Designing a minibinder against an Alcaligenaceae dehydrogenase

The site on this Alcaligenaceae dehydrogenase posed a problem of mixed chemistry: a largely helical surface on which leucines, isoleucines and a phenylalanine lay among polar and charged side chains. Covering nonpolar groups generally favors association, whereas burying a charge without a partner is costly.

Target sequence: METQETFTAGKRFDPATYTAARRNEIDAPALLSVLESSRKLACGVASILTLVKNHGISEDGTTAGTMIDHVQIDELLGFCIESMTLLNSRIESLADLMSIRHGAD

Starting sequence of the 67-residue binder: QNPELFSLSNKILAFFISFFLGEDVDESFIASLSEEEEEEEEERFERRLKNGRPARIFRLIVRLLRA

All structures and binding outcomes described here were predicted computationally, and none was measured. The starting binder met the target through its first and fourth helices. Each trial edited the incumbent, the best binder so far, and was compared with it.

Trial 1 changed serine 18 to asparagine and glutamate 41 to isoleucine, and predicted affinity rose sharply. Ser18 had made a backbone hydrogen bond to target Lys40, which the asparagine only grazed, while binder position 41 had no steady contact before or after. Elsewhere, binder Leu5 reached target His55, and binder Ile12 took over target Ile48 and Leu51 from binder Ile61. Closer seating of the first helix may explain the gain. Both edits were carried forward.

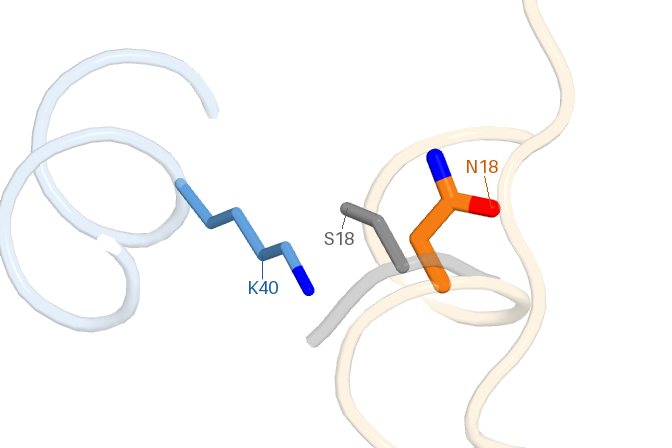
Serine 18 to asparagine beside target Lys40, with the old side chain gray, the new one orange and the target blue. Dashes in these pictures mark polar contacts in a single prediction; the discussion ignores those that don't recur across predictions.

Trial 2 changed leucine 5 to serine, phenylalanine 19 to isoleucine, and both leucine 60 and isoleucine 61 to phenylalanine. It scored far below the incumbent and could not be placed reliably on the target. Leu5 had rested against target His55 and Met67, Phe19 against target Lys40 and Leu41, and Leu60 against target Gln72 and Leu76. Disturbing both contact helices at once was probably too much.

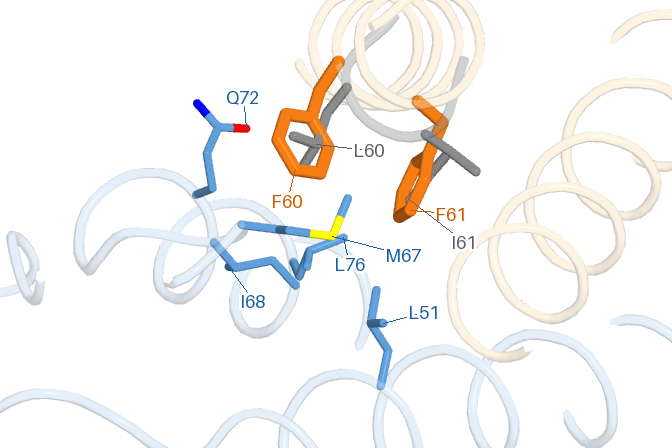
Leucine 60 and isoleucine 61 to phenylalanine, with target Leu51, Met67, Ile68, Gln72 and Leu76.

In trial 3, leucine 8 went to alanine and arginine 56 to asparagine. Predicted affinity fell steeply, and no trustworthy complex emerged. Leu8 had covered target Ser47, Thr50 and Leu51, and Arg56 had formed a salt bridge with target Glu75. Alanine offers little surface and asparagine no charge, so either loss could have been responsible.

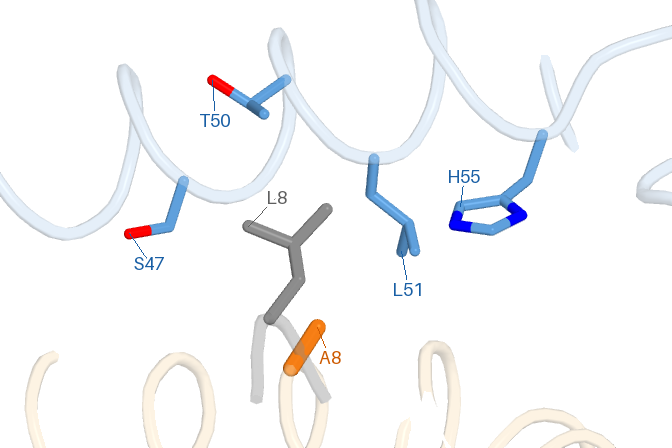
Leucine 8 to alanine, with target Ser47, Thr50, Leu51 and His55.

Trial 4 combined glutamate 4 to leucine, phenylalanine 15 to tryptophan and arginine 53 to histidine, and scored far below the incumbent. The leucine touched target Asn54 without the former hydrogen bond. The tryptophan bonded to the backbone of target Lys40 but traded target Leu41 for Cys43. The histidine made a hydrogen bond to target Glu82 in place of salt bridges to Glu75 and Glu82, plausibly a poor exchange on an acidic patch.

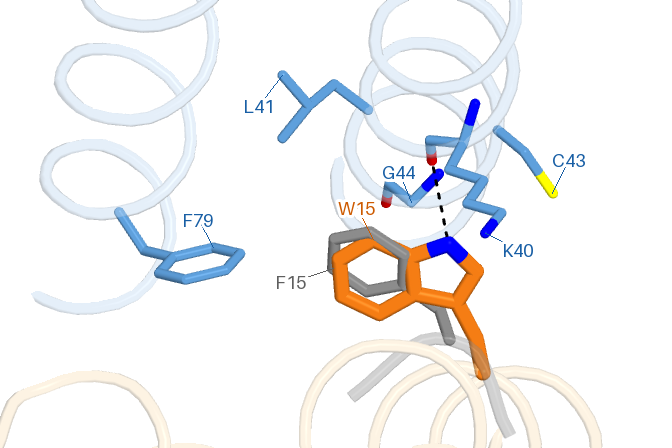
Phenylalanine 15 to tryptophan, with target Lys40, Leu41, Cys43, Gly44 and Phe79.

Trial 5 changed lysine 11 to glutamate, glutamate 27 to alanine, glycine 52 to proline and isoleucine 57 to valine. Predicted affinity fell sharply. The valine kept the isoleucine's target partners, Glu75, Leu76 and Phe79, and the other new residues made no lasting contact. The harm may have been indirect, since binder Leu8 and Ile12 both left target Leu51.

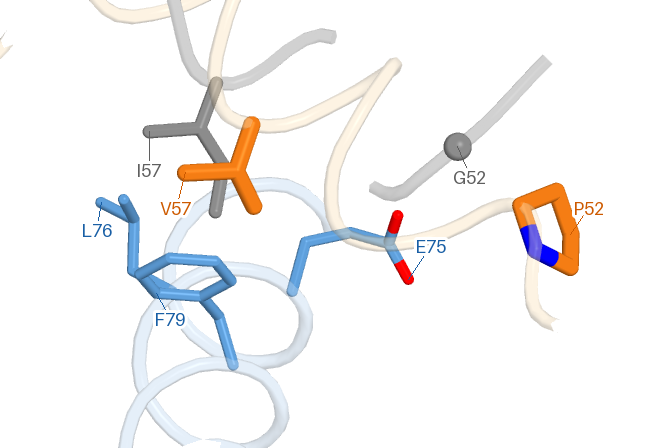
Isoleucine 57 to valine and glycine 52 to proline, with target Glu75, Leu76 and Phe79.

Trial 6 repeated lysine 11 to glutamate and isoleucine 57 to valine, now with lysine 50 to glycine, and scored below the incumbent. Glu11 gained a hydrogen bond to target Ser47, Val57 kept the same partners, and Gly50 stayed clear of the interface. Removing two lysines made the binder more negative, which may have suited the site's acidic residues poorly.

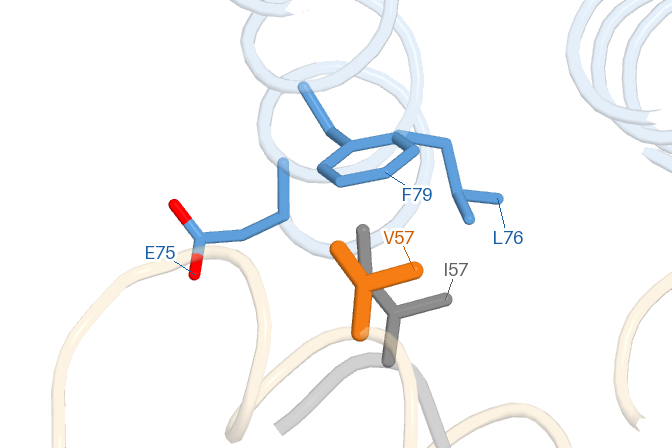
Isoleucine 57 to valine, with target Glu75, Leu76 and Phe79.

Trial 7 changed phenylalanine 45 to isoleucine, asparagine 51 to arginine and isoleucine 57 to valine. It scored above the incumbent, and all three edits were kept. Neither Ile45 nor Arg51 engaged the target steadily, and Val57 again preserved its contacts, but binder Asn18 and Glu23 gained backbone hydrogen bonds to target Lys40. Valine was evidently tolerated. As in trial 6, binder Phe16 left target Ile48 and binder Arg53 lost its hydrogen bond to target Gly78, so those losses alone hardly explained the earlier fall.

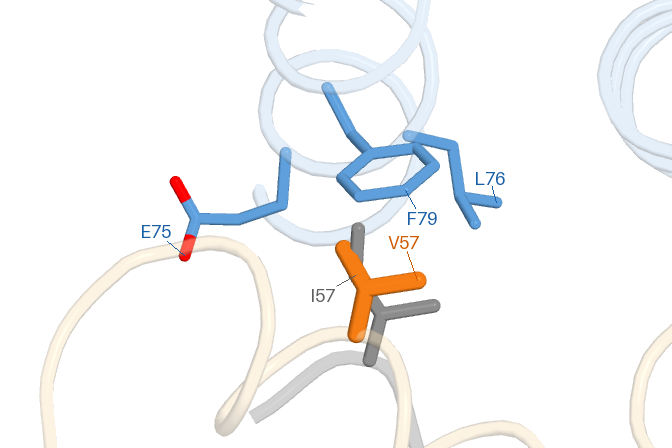
Isoleucine 57 to valine beside target Glu75, Leu76 and Phe79.

With leucine 8 to valine and arginine 53 to methionine in trial 8, predicted affinity fell a long way. The shorter valine no longer reached target Leu51. The methionine still lay against target Gly78, Phe79 and Glu82 but could form neither salt bridge. Together with trials 3 and 4, this suggested a need for reach at binder position 8 and positive charge at 53, though neither was tested alone.

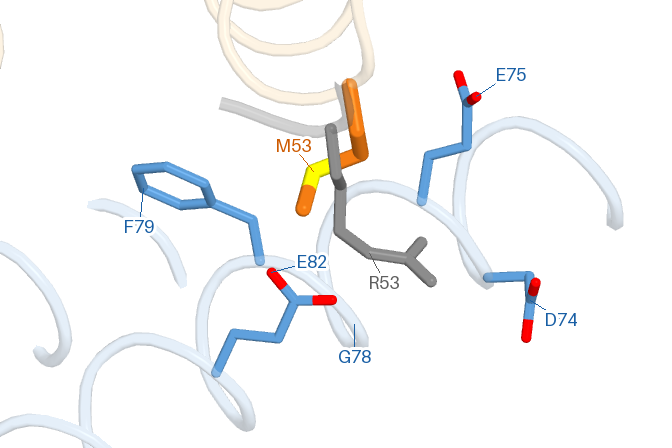
Arginine 53 to methionine, with target Asp74, Glu75, Gly78, Phe79 and Glu82.

Trial 9 changed lysine 11 to glutamate, phenylalanine 20 to histidine and phenylalanine 29 to tyrosine, and scored far below the incumbent. His20 stayed on target Phe79 and added a hydrogen bond to target Ser83, Glu11 bonded to target Ser47, and Tyr29 made no steady contact. The new bonds apparently did not offset losses elsewhere, including the separation of binder Glu4 and Leu5 from target Asn54 and His55.

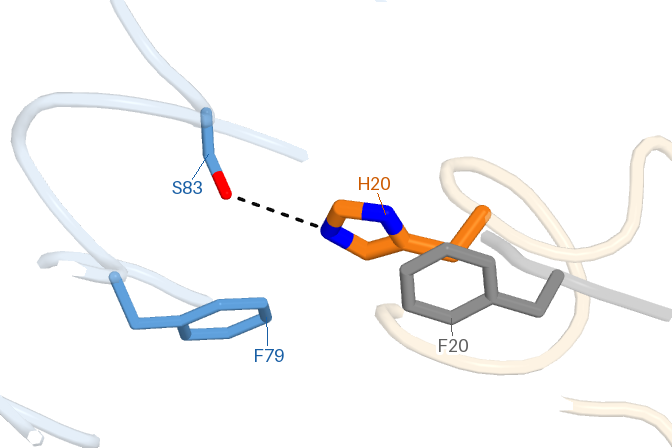
Phenylalanine 20 to histidine, with target Phe79 and Ser83.

Trial 10 changed phenylalanine 16 to methionine, asparagine 18 to serine and leucine 49 to methionine. Predicted affinity was essentially unchanged, and the incumbent stayed. Met16 covered target Phe79 as the ring had, Ser18 remained against target Lys40, and Met49 just brushed target Leu86. A flexible nonpolar chain seemed adequate at binder position 16, and Asn18 appeared dispensable in this setting.

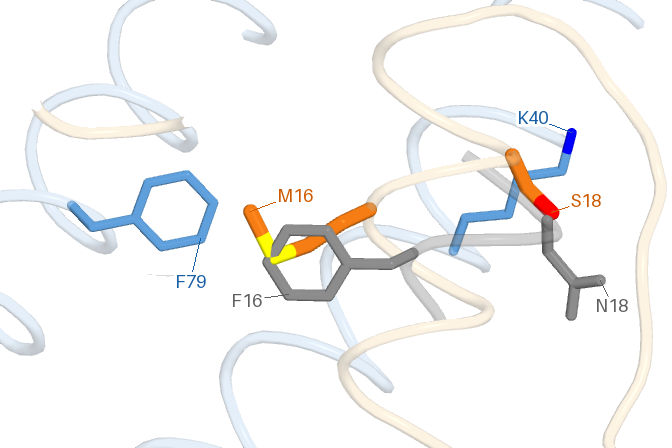
Asparagine 18 to serine and phenylalanine 16 to methionine, with target Lys40 and Phe79.

In trial 11, leucine 5 to serine and isoleucine 61 to arginine scored far below the incumbent, leaving the binder's placement uncertain. Leu5 had leaned on target His55 and Thr66, and Ile61 had skimmed target Leu51. Both designs carrying Ser5 had now lacked a dependable complex, pointing to a role for the leucine, although a charge near target Leu51 could also have been costly.

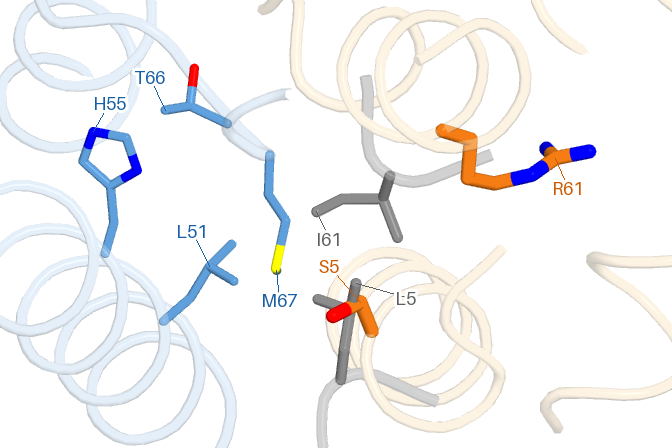
Leucine 5 to serine and isoleucine 61 to arginine, with target Leu51, His55, Thr66 and Met67.

Trial 12 changed phenylalanine 6 to arginine, phenylalanine 29 to tyrosine, leucine 49 to alanine and glycine 52 to proline. Predicted affinity rose, and all four edits passed into the incumbent. None of these positions held a steady target contact, and binder Asn18 and Glu23 lost their bonds to target Lys40, so the contacts did not explain the gain. Less nonpolar surface away from the interface, or a stiffer start to the fourth helix, might have helped.

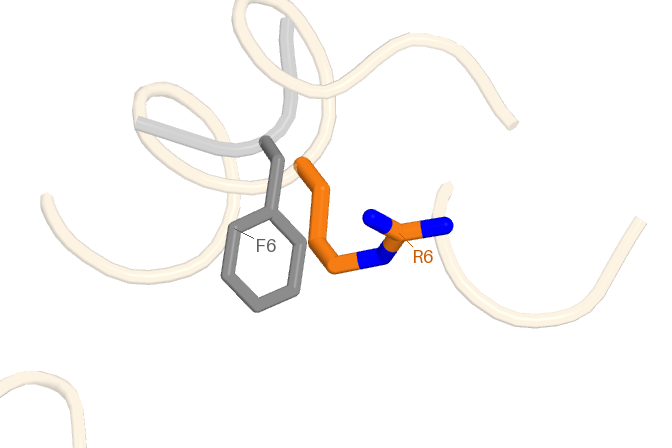
Phenylalanine 6 to arginine, with no target residue near enough to draw.

Trial 13 combined glutamate 4 to aspartate, phenylalanine 15 to asparagine, arginine 56 to asparagine and leucine 60 to glutamine. The fall in predicted affinity was large. Phe15 had spanned target Lys40, Leu41, Gly44 and Phe79, whereas the asparagine met only target Cys43. Asn56 lost the salt bridge to target Glu75, Gln60 withdrew from target Leu76, and Asp4 bonded to target His55 instead of Asn54. Lost nonpolar cover and charge pairing were the likely costs.

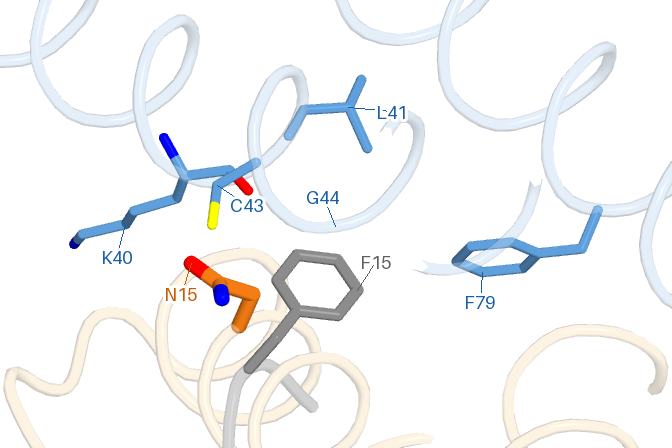
Phenylalanine 15 to asparagine, with target Lys40, Leu41, Cys43, Gly44 and Phe79.

Trial 14 changed lysine 11 to glutamate, phenylalanine 16 to methionine and arginine 51 to serine, and scored below the incumbent. Arg51 had by then settled against target Leu86, and the serine instead hydrogen-bonded to target Glu82. Met16 retained target Phe79, and Glu11 again bonded to target Ser47, but binder Leu60 left target Leu76. Since Met16 had been tolerated before, the loss of positive charge was the likelier cause.

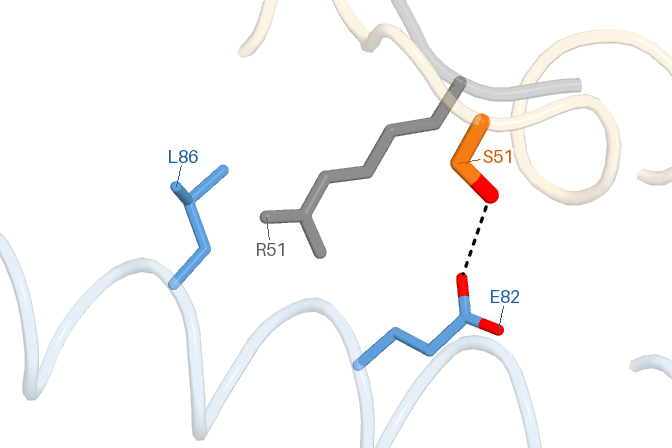
Arginine 51 to serine, with target Glu82 and Leu86.

Trial 15 paired asparagine 18 to tyrosine with phenylalanine 19 to glutamine, and predicted affinity fell steeply. The tyrosine made fuller contact with target Lys40, but the glutamine kept none of the ring's hold on target Ser37, Lys40 and Leu41. That patch, with its leucine and the hydrocarbon stem of a lysine, probably needed a nonpolar partner.

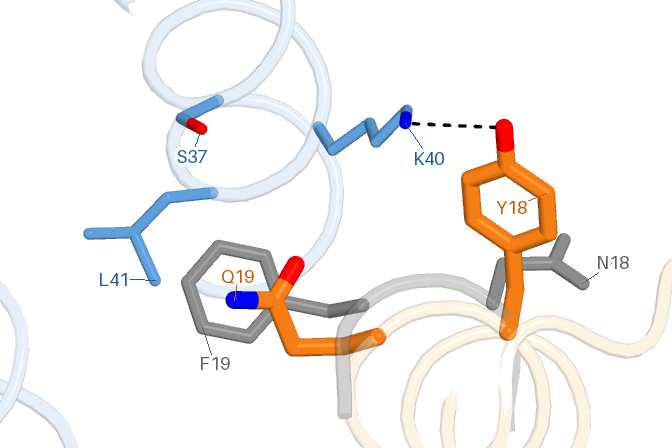
Phenylalanine 19 to glutamine and asparagine 18 to tyrosine, with target Ser37, Lys40 and Leu41.

Trial 16 changed phenylalanine 16 to tryptophan and proline 54 to tyrosine, and scored far below the incumbent. Both new rings still met target Phe79, and the tyrosine also reached target Glu82, so lost contacts did not account for the result. Crowding around target Phe79, or losing the proline's backbone constraint, may have been to blame.

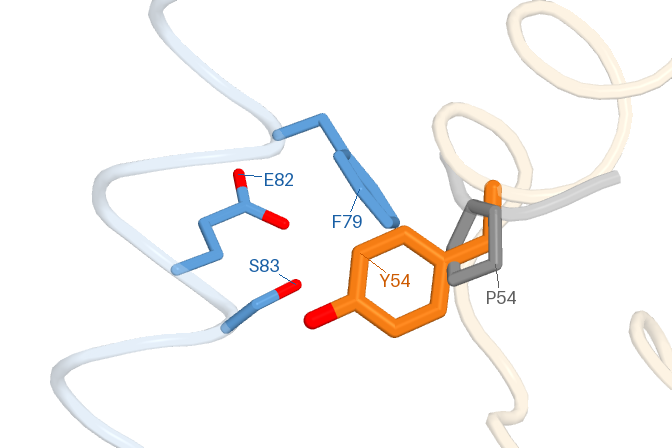
Proline 54 to tyrosine, with target Phe79, Glu82 and Ser83.

The best design overall came from trial 12 and also carried the edits of trials 1 and 7. It scored far above the starting binder, with a confidently predicted interface.

Final sequence: QNPELRSLSNKILAFFINFFLGEDVDESYIASLSEEEEEEIEERIERRAKRPRPARVFRLIVRLLRA

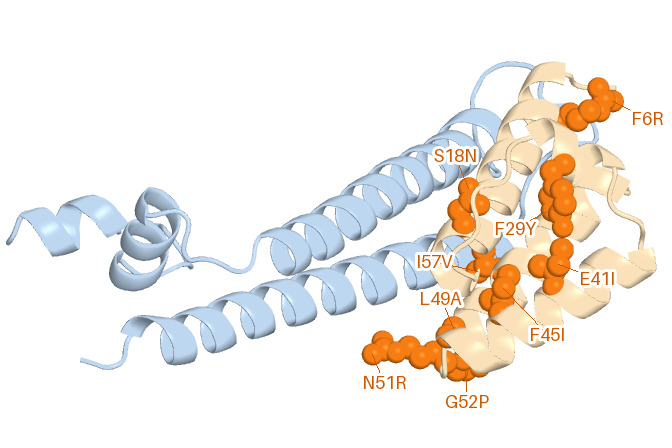
The final complex, with the target pale blue, the binder pale orange and side chains that differ from the start as orange spheres.

The predictions favored a nonpolar stripe along the binder's first helix: Leu5 against target His55 and Thr66, Leu8 and Ile12 reaching target Leu51, and Phe15 and Phe19 over target Lys40 and Leu41. Binder Glu4 added a hydrogen bond to target Asn54. Target Phe79 was surrounded by binder Phe15, Phe16, Phe20, Pro54 and Val57, with methionine apparently acceptable at 16. On the fourth helix, binder Leu60 and Leu64 covered target Leu76, Leu51 and Ile68, while binder Arg53 paired with target Glu75 and Glu82, and binder Arg56 with target Glu75.

Because edits always came in groups, preferences at single positions remained inferences. The predictions disfavored shortening the binder's nonpolar anchors at 5, 8, 15 and 19, putting polar residues at those positions or at 20, 60 and 61, enlarging the rings around target Phe79, and replacing the interface arginines. Every design with glutamate at binder position 11 also scored below its incumbent. The favored designs left the anchors and salt bridges in place and changed mostly residues at or beyond the edge of the interface.